User: The target is dynein light chain: MADKLDAPTTSSTDAGSGPREANSGPKAIIKNVDMSEEMQQESVDIASAALEKYNIEKDIAAQIKKEFDRRHGPTWHVVVGKNFGSYVTHETKHFIYFYVGSLAILIWKS
The starting design is a 92-residue minibinder: SEEAEEEIREAAEEFIEKNRKIFEDYPELAEKLRDVVEELLNEPGSAKEEFRFKKYRFTVIIEKDEDGNLVLVIILKIEGENQHIVFIKEAQ

In silico complex, binder last:
């Protein structure tokens, strides 16, 4: 638009139940987090995108990890699955545990 | 369910065992953790409690869903350290 628009887009519409969330598959529910709000949203977005591209849990995890390492530097770790137990040590402000549908996703830096 | 609750209690004992050097020095922390787990199990829904002692800060969460599944999350932060411990156990 000539650019009169760049700005608003994003935002705009979307403050909330924007189409992105409404048109996607499973909901994201954050269970536990030690991470900035911006990075929390980034985690959900990256995971949702990976779920659209990959069907196998390890491939989803690998894609999420690659993207976090690329954006934020190494070293990030990702687990994707159901009904797992975990015991992790993470750097402060760099941990999130959330679900997308019934799939549990852990992302952390250590 | 009662089976899931028992799994949660066992998981709390597992956390205590995995961190034995802390809980042997301060057995009252182990008792506190057990009490908090029981309190959260008795809540009608998902709940969280935080407590601290010396350099240790604990956050204990029990998530409960409509099907009776439980998740125990224990977060341990130690002042002065740049890393935190997170323990997660899902029970059905």
């Amino acid at each position: 638009m000539a650019d009169k628009l760049d700005a608003p887009t994003t935002s705009s519409t979307d403050a909330g139940s924007g189409p992105r969330e409404a048109n996607s598959g499973p909901k994201a529910i954050i269970k536990n987090v030690d991470m900035s709000e911006e990075m929390q949203q980034e985690s959900v977005d990256i995971a949702s995108a990976a779920l659209e591209k990959y069907n196998i849990e390890k491939d989803i995890a690998a894609q999420i990890k690659k993207e976090f390492d690329r954006r934020h530097g190494p070293t990030w770790h990702v687990v994707v699955g159901k009904n797992f137990g975990s015991y992790v040590t993470h750097e402060t402000k760099h941990f999130i545990y959330f679900y997308v549908g019934s799939l549990a996703i852990l992302i952390w830096k250590s | 369910s009662e089976e899931a609750e028992e799994e949660i209690r066992e998981a709390a004992e597992e956390f205590i065992e995995k961190n034995r050097k802390i809980f042997e020095d301060y057995p009252e922390l182990a008792e506190k953790l057990r009490d908090v787990v029981e309190e959260l199990l008795n809540e009608p829904g998902s709940a969280k409690e935080e407590f601290r002692f010396k350099k240790y800060r604990f956050t204990v969460i029990i998530e409960k869903d409509e099907d009776g599944n439980l998740v125990l999350v224990i977060i341990l932060k130690i002042e002065g350290e740049n890393q935190h411990i997170v323990f997660i156990k899902e029970a059905q």
What is the site like?

Reply: It is mostly β-sheet, covering the target strand from S86 to E91, its flanking loops, and nearby strands carrying K31, N32, D34, F95, Y97, Y99 and L106. All structures and effects here come from computation, not from experiment. Each trial starts from the best design so far, the reference, and is compared with it.

User: What does the substitution K18→R do in the binder's first helix?

Reply: The starting design cannot be placed reliably on the target, so K18 has no known partners. Computed binding stays about level. The placement remains too uncertain to interpret, and K18 is kept.

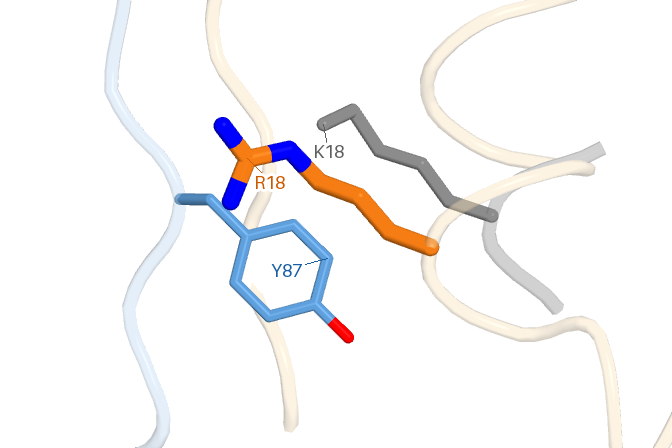
K18→R near target Y87, with the old side chain gray, the new one orange and the target blue. The close-ups each come from a single predicted structure, whose polar contacts are dashed; the text follows the consensus of the predictions, so the two can differ.

User: And I75→M, in strand 3?

Reply: The partners of I75 are equally uncertain. Computed binding goes up, making this the reference. M75 rests against target F95, perhaps because its longer, flexible chain can reach the ring.

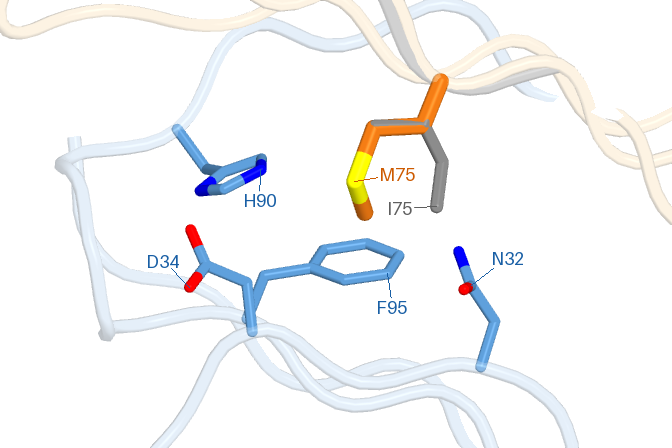
I75→M with target N32, D34, H90 and F95, the old binder overlaid on the new pose.

User: What about G45→H, V73→M and V86→A together?

Reply: G45, in a loop, has no steady partner. V73, in strand 3, touches target N32 and Y97. V86, in strand 4, pairs its backbone with target V88 and touches H90 and F95.

The combination is predicted to stabilize the complex greatly, and all three carry forward. H45 still lacks a steady partner, M73 meets target K31 and Y97, and A86 keeps V88 and F95. Binder M75 gains target H90, while binder V71 loses its packing on Y97. A smaller residue at 86 may make room for the methionines, but no single substitution can take the credit.

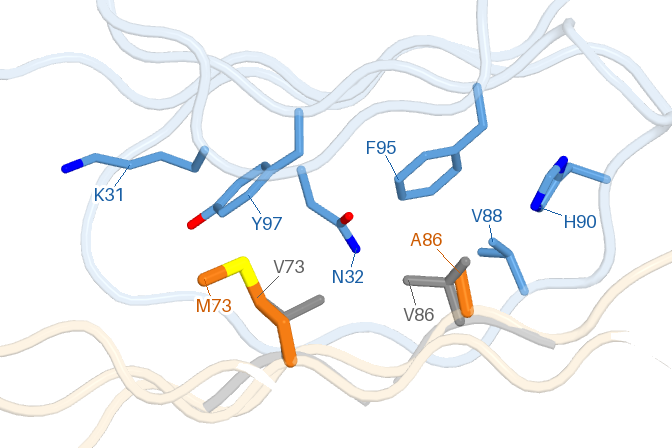
V86→A and V73→M among target K31, N32, V88, H90, F95 and Y97.

User: How does H84→D fare in strand 4?

Reply: H84 pairs its backbone with target H90, lies against H90 and T92, and hydrogen-bonds to T92. Computed binding goes down, so H84 stays. Aspartate keeps the hydrogen bonds but loses the T92 packing and sits near target D34, which probably repels it.

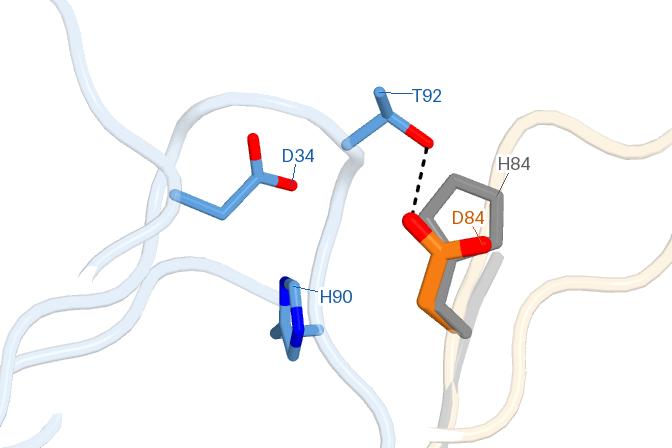
H84→D with target D34, H90 and T92, the old binder overlaid.

User: And its neighbor, Q83→R?

Reply: Q83 only grazes target T89, H90, E91 and S110. Predicted stability hardly changes, and the reference stands. Arginine packs against the first three and forms a salt bridge with E91, gains possibly offset by the cost of desolvating and ordering a long charged chain.

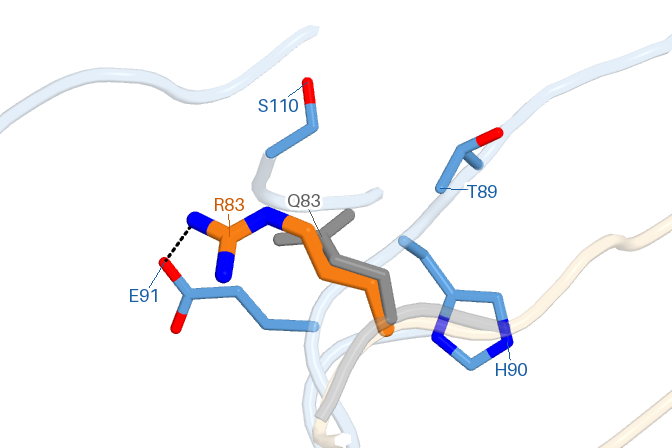
Q83→R beside target T89, H90, E91 and S110.

User: What happens with E90→F, further along strand 4?

Reply: E90 hydrogen-bonds to target Y97 and Y99. The substitution is predicted to stabilize the complex and joins the reference. F90 lies against N83 in a target loop, while binder M75 loses target H90. The ring's packing may be worth more than hydrogen bonds that require stripping water from a carboxylate.

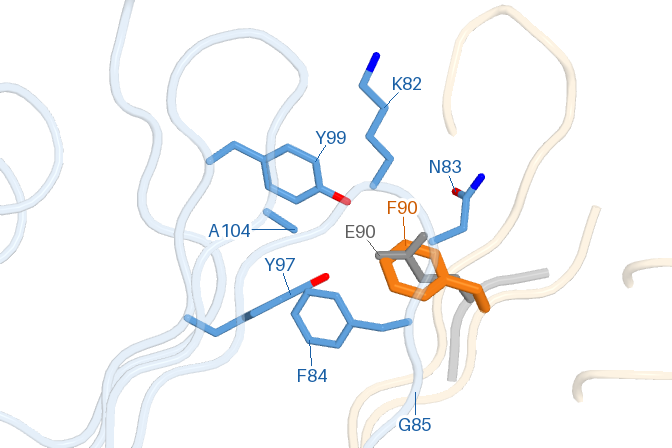
E90→F amid target residues including N83, Y97 and Y99.

User: What about E49→K, in strand 1?

Reply: E49 has no lasting contact with the target. Computed binding is essentially unchanged, so E49 remains. Lysine reaches target P8 and T10, hydrogen-bonding to T10, and the backbone of binder N82 bonds to target T92. The target's N-terminal stretch may be too mobile to offer much.

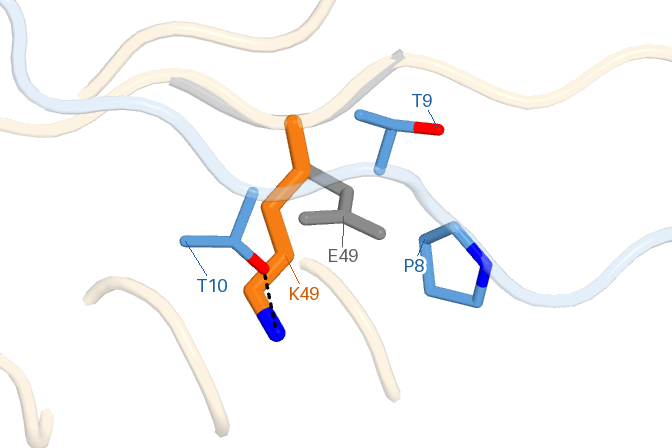
E49→K near target P8, T9 and T10, the old binder overlaid.

User: And V71→I, in strand 3?

Reply: V71 just brushes target Y97. Computed binding goes up, and I71 is carried forward. It packs against target Y99, and the backbone of binder N82 gains a hydrogen bond to target T92. The extra carbon plausibly closes a gap to the tyrosine ring.

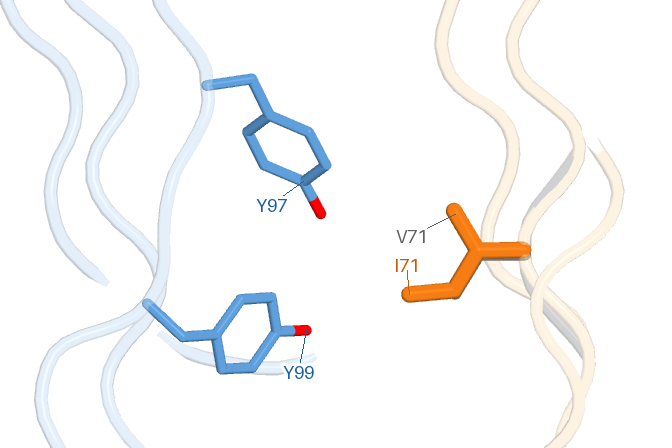
V71→I beside target Y97 and Y99.

User: What does N19→F do in helix 1?

Reply: N19 hydrogen-bonds to target Y87. This trial is predicted to destabilize the complex severely, so N19 stays. Phenylalanine touches Y87 but cannot make that bond, and binder F15 loses its own Y87 contact. Binder M73 and M75 also shift from target K31 and D34 to N32. The bulky ring seems to disturb the fit well beyond its own position.

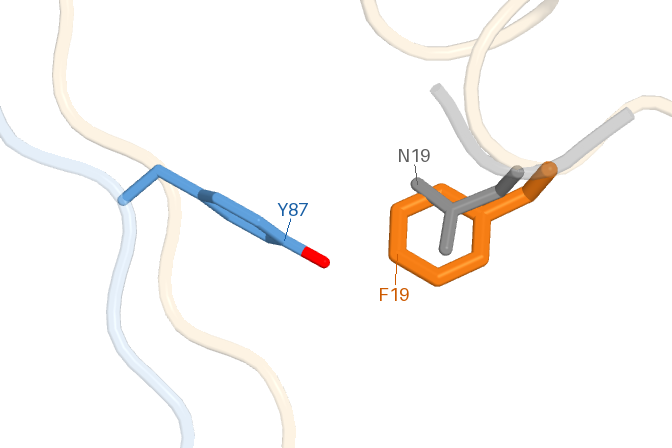
N19→F next to target Y87.

User: How about F87→Y, in the binder's strand 4?

Reply: Binder F87 leans on target Y87. Computed binding holds about steady, and F87 is retained. The new tyrosine makes the same contact, and binder I61 picks up target T13. The ring apparently does the work, with little added by a hydroxyl.

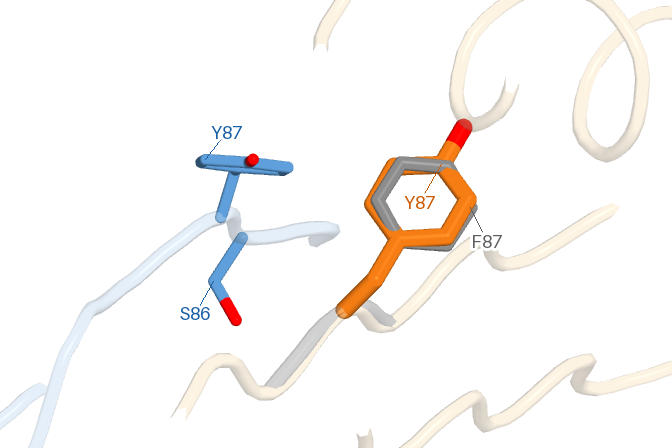
Binder F87→Y with target S86 and Y87, the old binder overlaid.

User: And M73→F?

Reply: M73 lies against target K31 and Y97. There is little predicted difference, so methionine stays. Phenylalanine keeps both partners and adds N32. Binder M75 regains target H90, but binder N82 loses a hydrogen bond to target T92. The position appears to accept either large hydrophobic side chain.

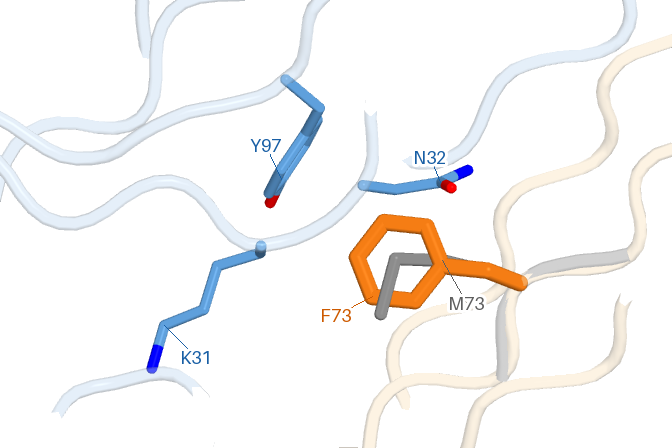
M73→F with target K31, N32 and Y97, the old binder overlaid.

User: What comes of combining I71→V, M75→I and A86→V?

Reply: Each restores a starting residue. I71 touches target Y99, M75 touches D34 and F95, and A86 touches F95 while pairing with V88.

Computed binding goes down sharply, and the reference is unchanged. V71 merely skims target Y97 and Y99, and I75 skims N32, though V86 keeps alanine's contacts. Binder M73 moves off target K31, and binder K77 stops packing against target D34. Weaker packing from strand 3 is a likely cause, consistent with the single substitutions at 71 and 75, but the share of position 86 is unresolved.

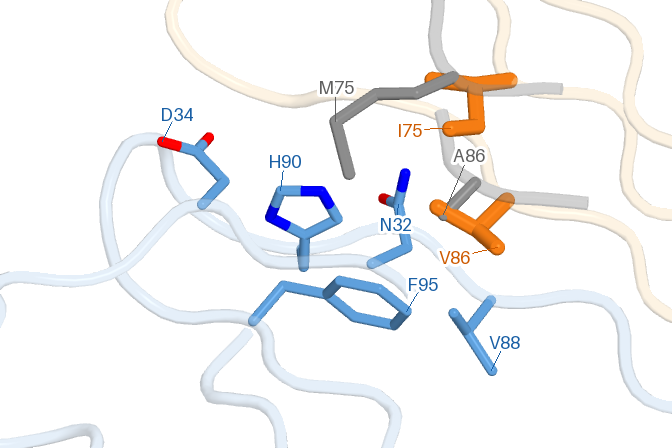
A86→V and M75→I among target N32, D34, V88, H90 and F95.

User: What about I61→L, in strand 2?

Reply: I61 sits against target N32. The swap is predicted to destabilize the complex and is dropped. Leucine only grazes target K31 and N32. Binder E63 loses its salt bridge to K31, and binder M73 and M75 lose K31 and D34 respectively. New hydrogen bonds from binder K48 and E63 apparently fail to compensate, suggesting that isoleucine's shape helps seat its neighbors.

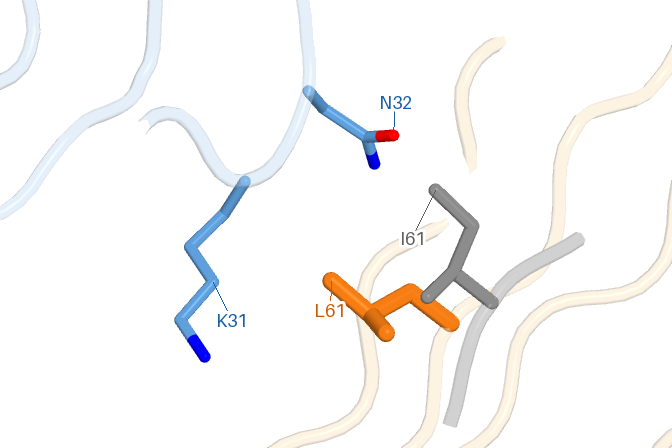
I61→L beside target K31 and N32.

User: And E63→Y, on the same strand?

Reply: E63 packs against target K31 and forms a salt bridge with it. Computed binding goes down, so E63 stays. Tyrosine still touches K31, while binder M75 slips from target D34 to N32. Losing the charge pair is the likeliest reason.

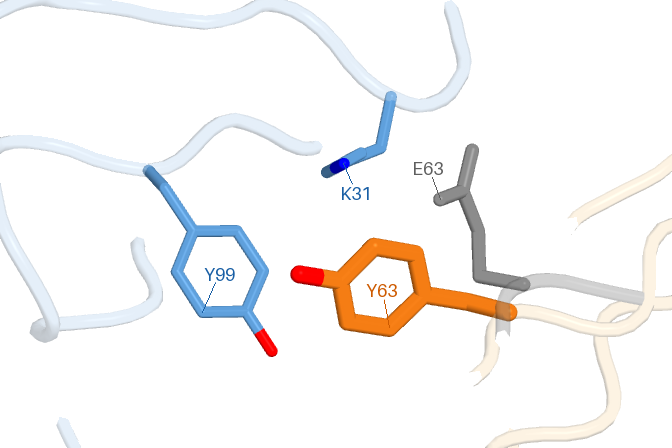
E63→Y with target K31 and Y99.

User: How does I88→F fare in strand 4?

Reply: I88 pairs its backbone with target S86 and nestles against Y97 and L106. A large drop in computed binding leaves I88 in place. Phenylalanine keeps those contacts and adds packing on S86, but binder I61, M73 and M75 lose target N32, K31 and D34 respectively. The ring may be too big, levering the binder's sheet out of position.

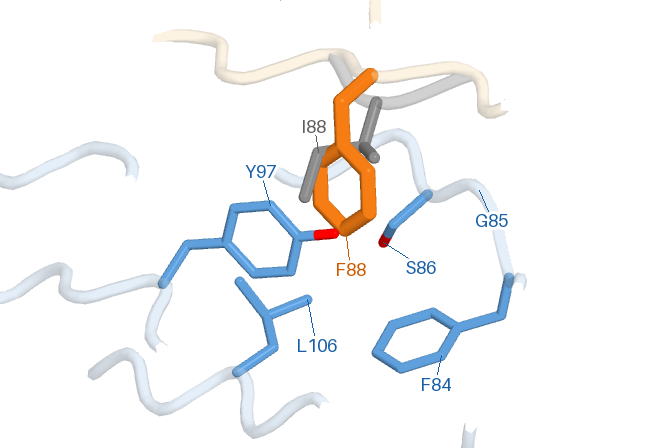
I88→F among target F84, G85, S86, Y97 and L106.

User: And I88→V?

Reply: Again I88 starts with target S86, Y97 and L106 as partners. Valine is predicted to destabilize the complex and is not adopted. It keeps the backbone pairing and Y97 but no longer reaches L106. Together with the phenylalanine result, this suggests a space sized for isoleucine.

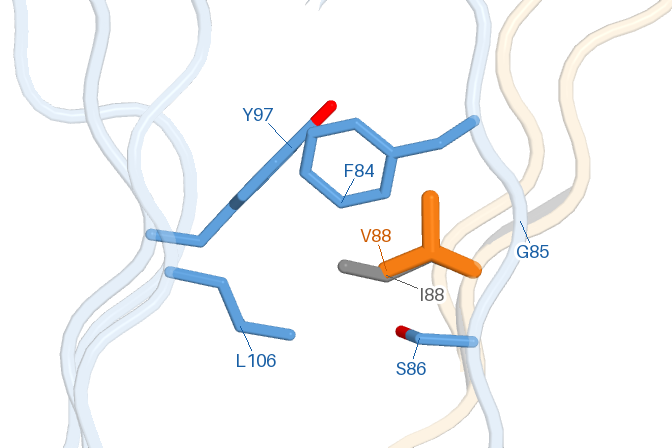
I88→V among target F84, G85, S86, Y97 and L106.

User: What does H84→E do?

Reply: H84 packs against and hydrogen-bonds with target H90 and T92. Computed binding goes down, and histidine is kept. Glutamate holds on to H90 but loses T92 and lies near target D34, while binder M75 and K77 lose their packing on D34. As with aspartate, repulsion between like charges is the probable cause.

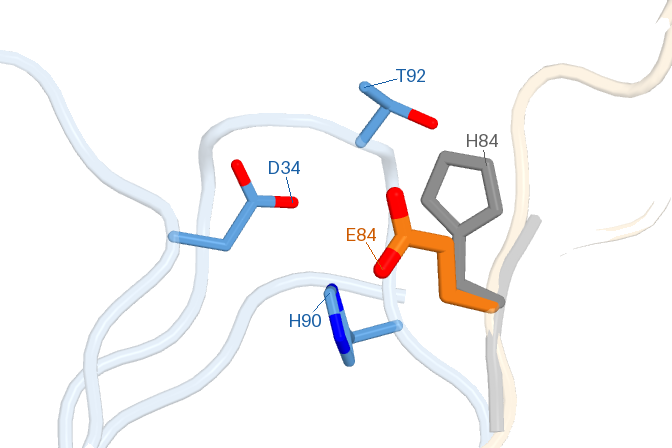
H84→E with target D34, H90 and T92.

User: Which design is best overall?

Reply: The one carrying G45→H, V71→I, V73→M, I75→M, V86→A and E90→F. Its computed binding is far above that of the start, and its interface is confidently predicted. Its sequence is: SEEAEEEIREAAEEFIEKNRKIFEDYPELAEKLRDVVEELLNEPHSAKEEFRFKKYRFTVIIEKDEDGNLILMIMLKIEGENQHIAFIKFAQ

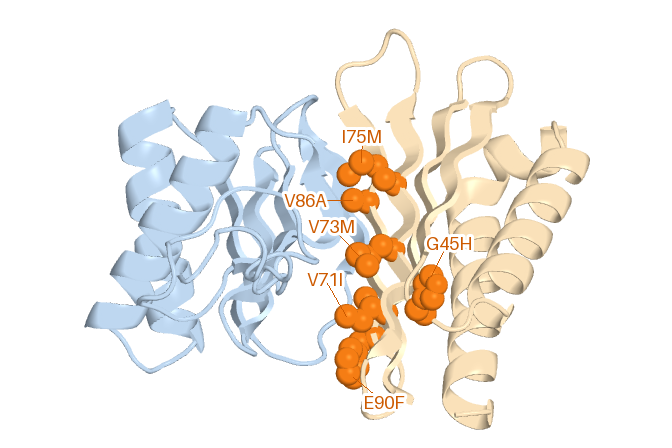
The final complex, with the target pale blue, the binder pale orange and side chains that differ from the start as orange spheres.

User: What does this target want from a binder?

Reply: The predictions favor a strand that extends the target's sheet, with binder positions 84, 86 and 88 pairing with the backbone of target H90, V88 and S86.

Around it they favor well-fitted hydrophobic side chains: isoleucine at 88 against target Y97 and L106, isoleucine at 71 against Y99, methionine at 75 against F95, and phenylalanine at 90 against N83. Position 73 accepts methionine or phenylalanine, and 87 either phenylalanine or tyrosine. Alanine at 86 is supported only in combination.

They also favor specific polar partners: binder N19 for target Y87, and binder E63 for target K31, with binder I61 alongside. Binder K77 forms a modelled salt bridge with target D34, though no trial varies it.

They disfavor an acid at 84, a bulky ring at 19 or 88, and shorter side chains at 71 or 88. Extra contacts from positive residues at 49 or 83 bring no clear predicted gain.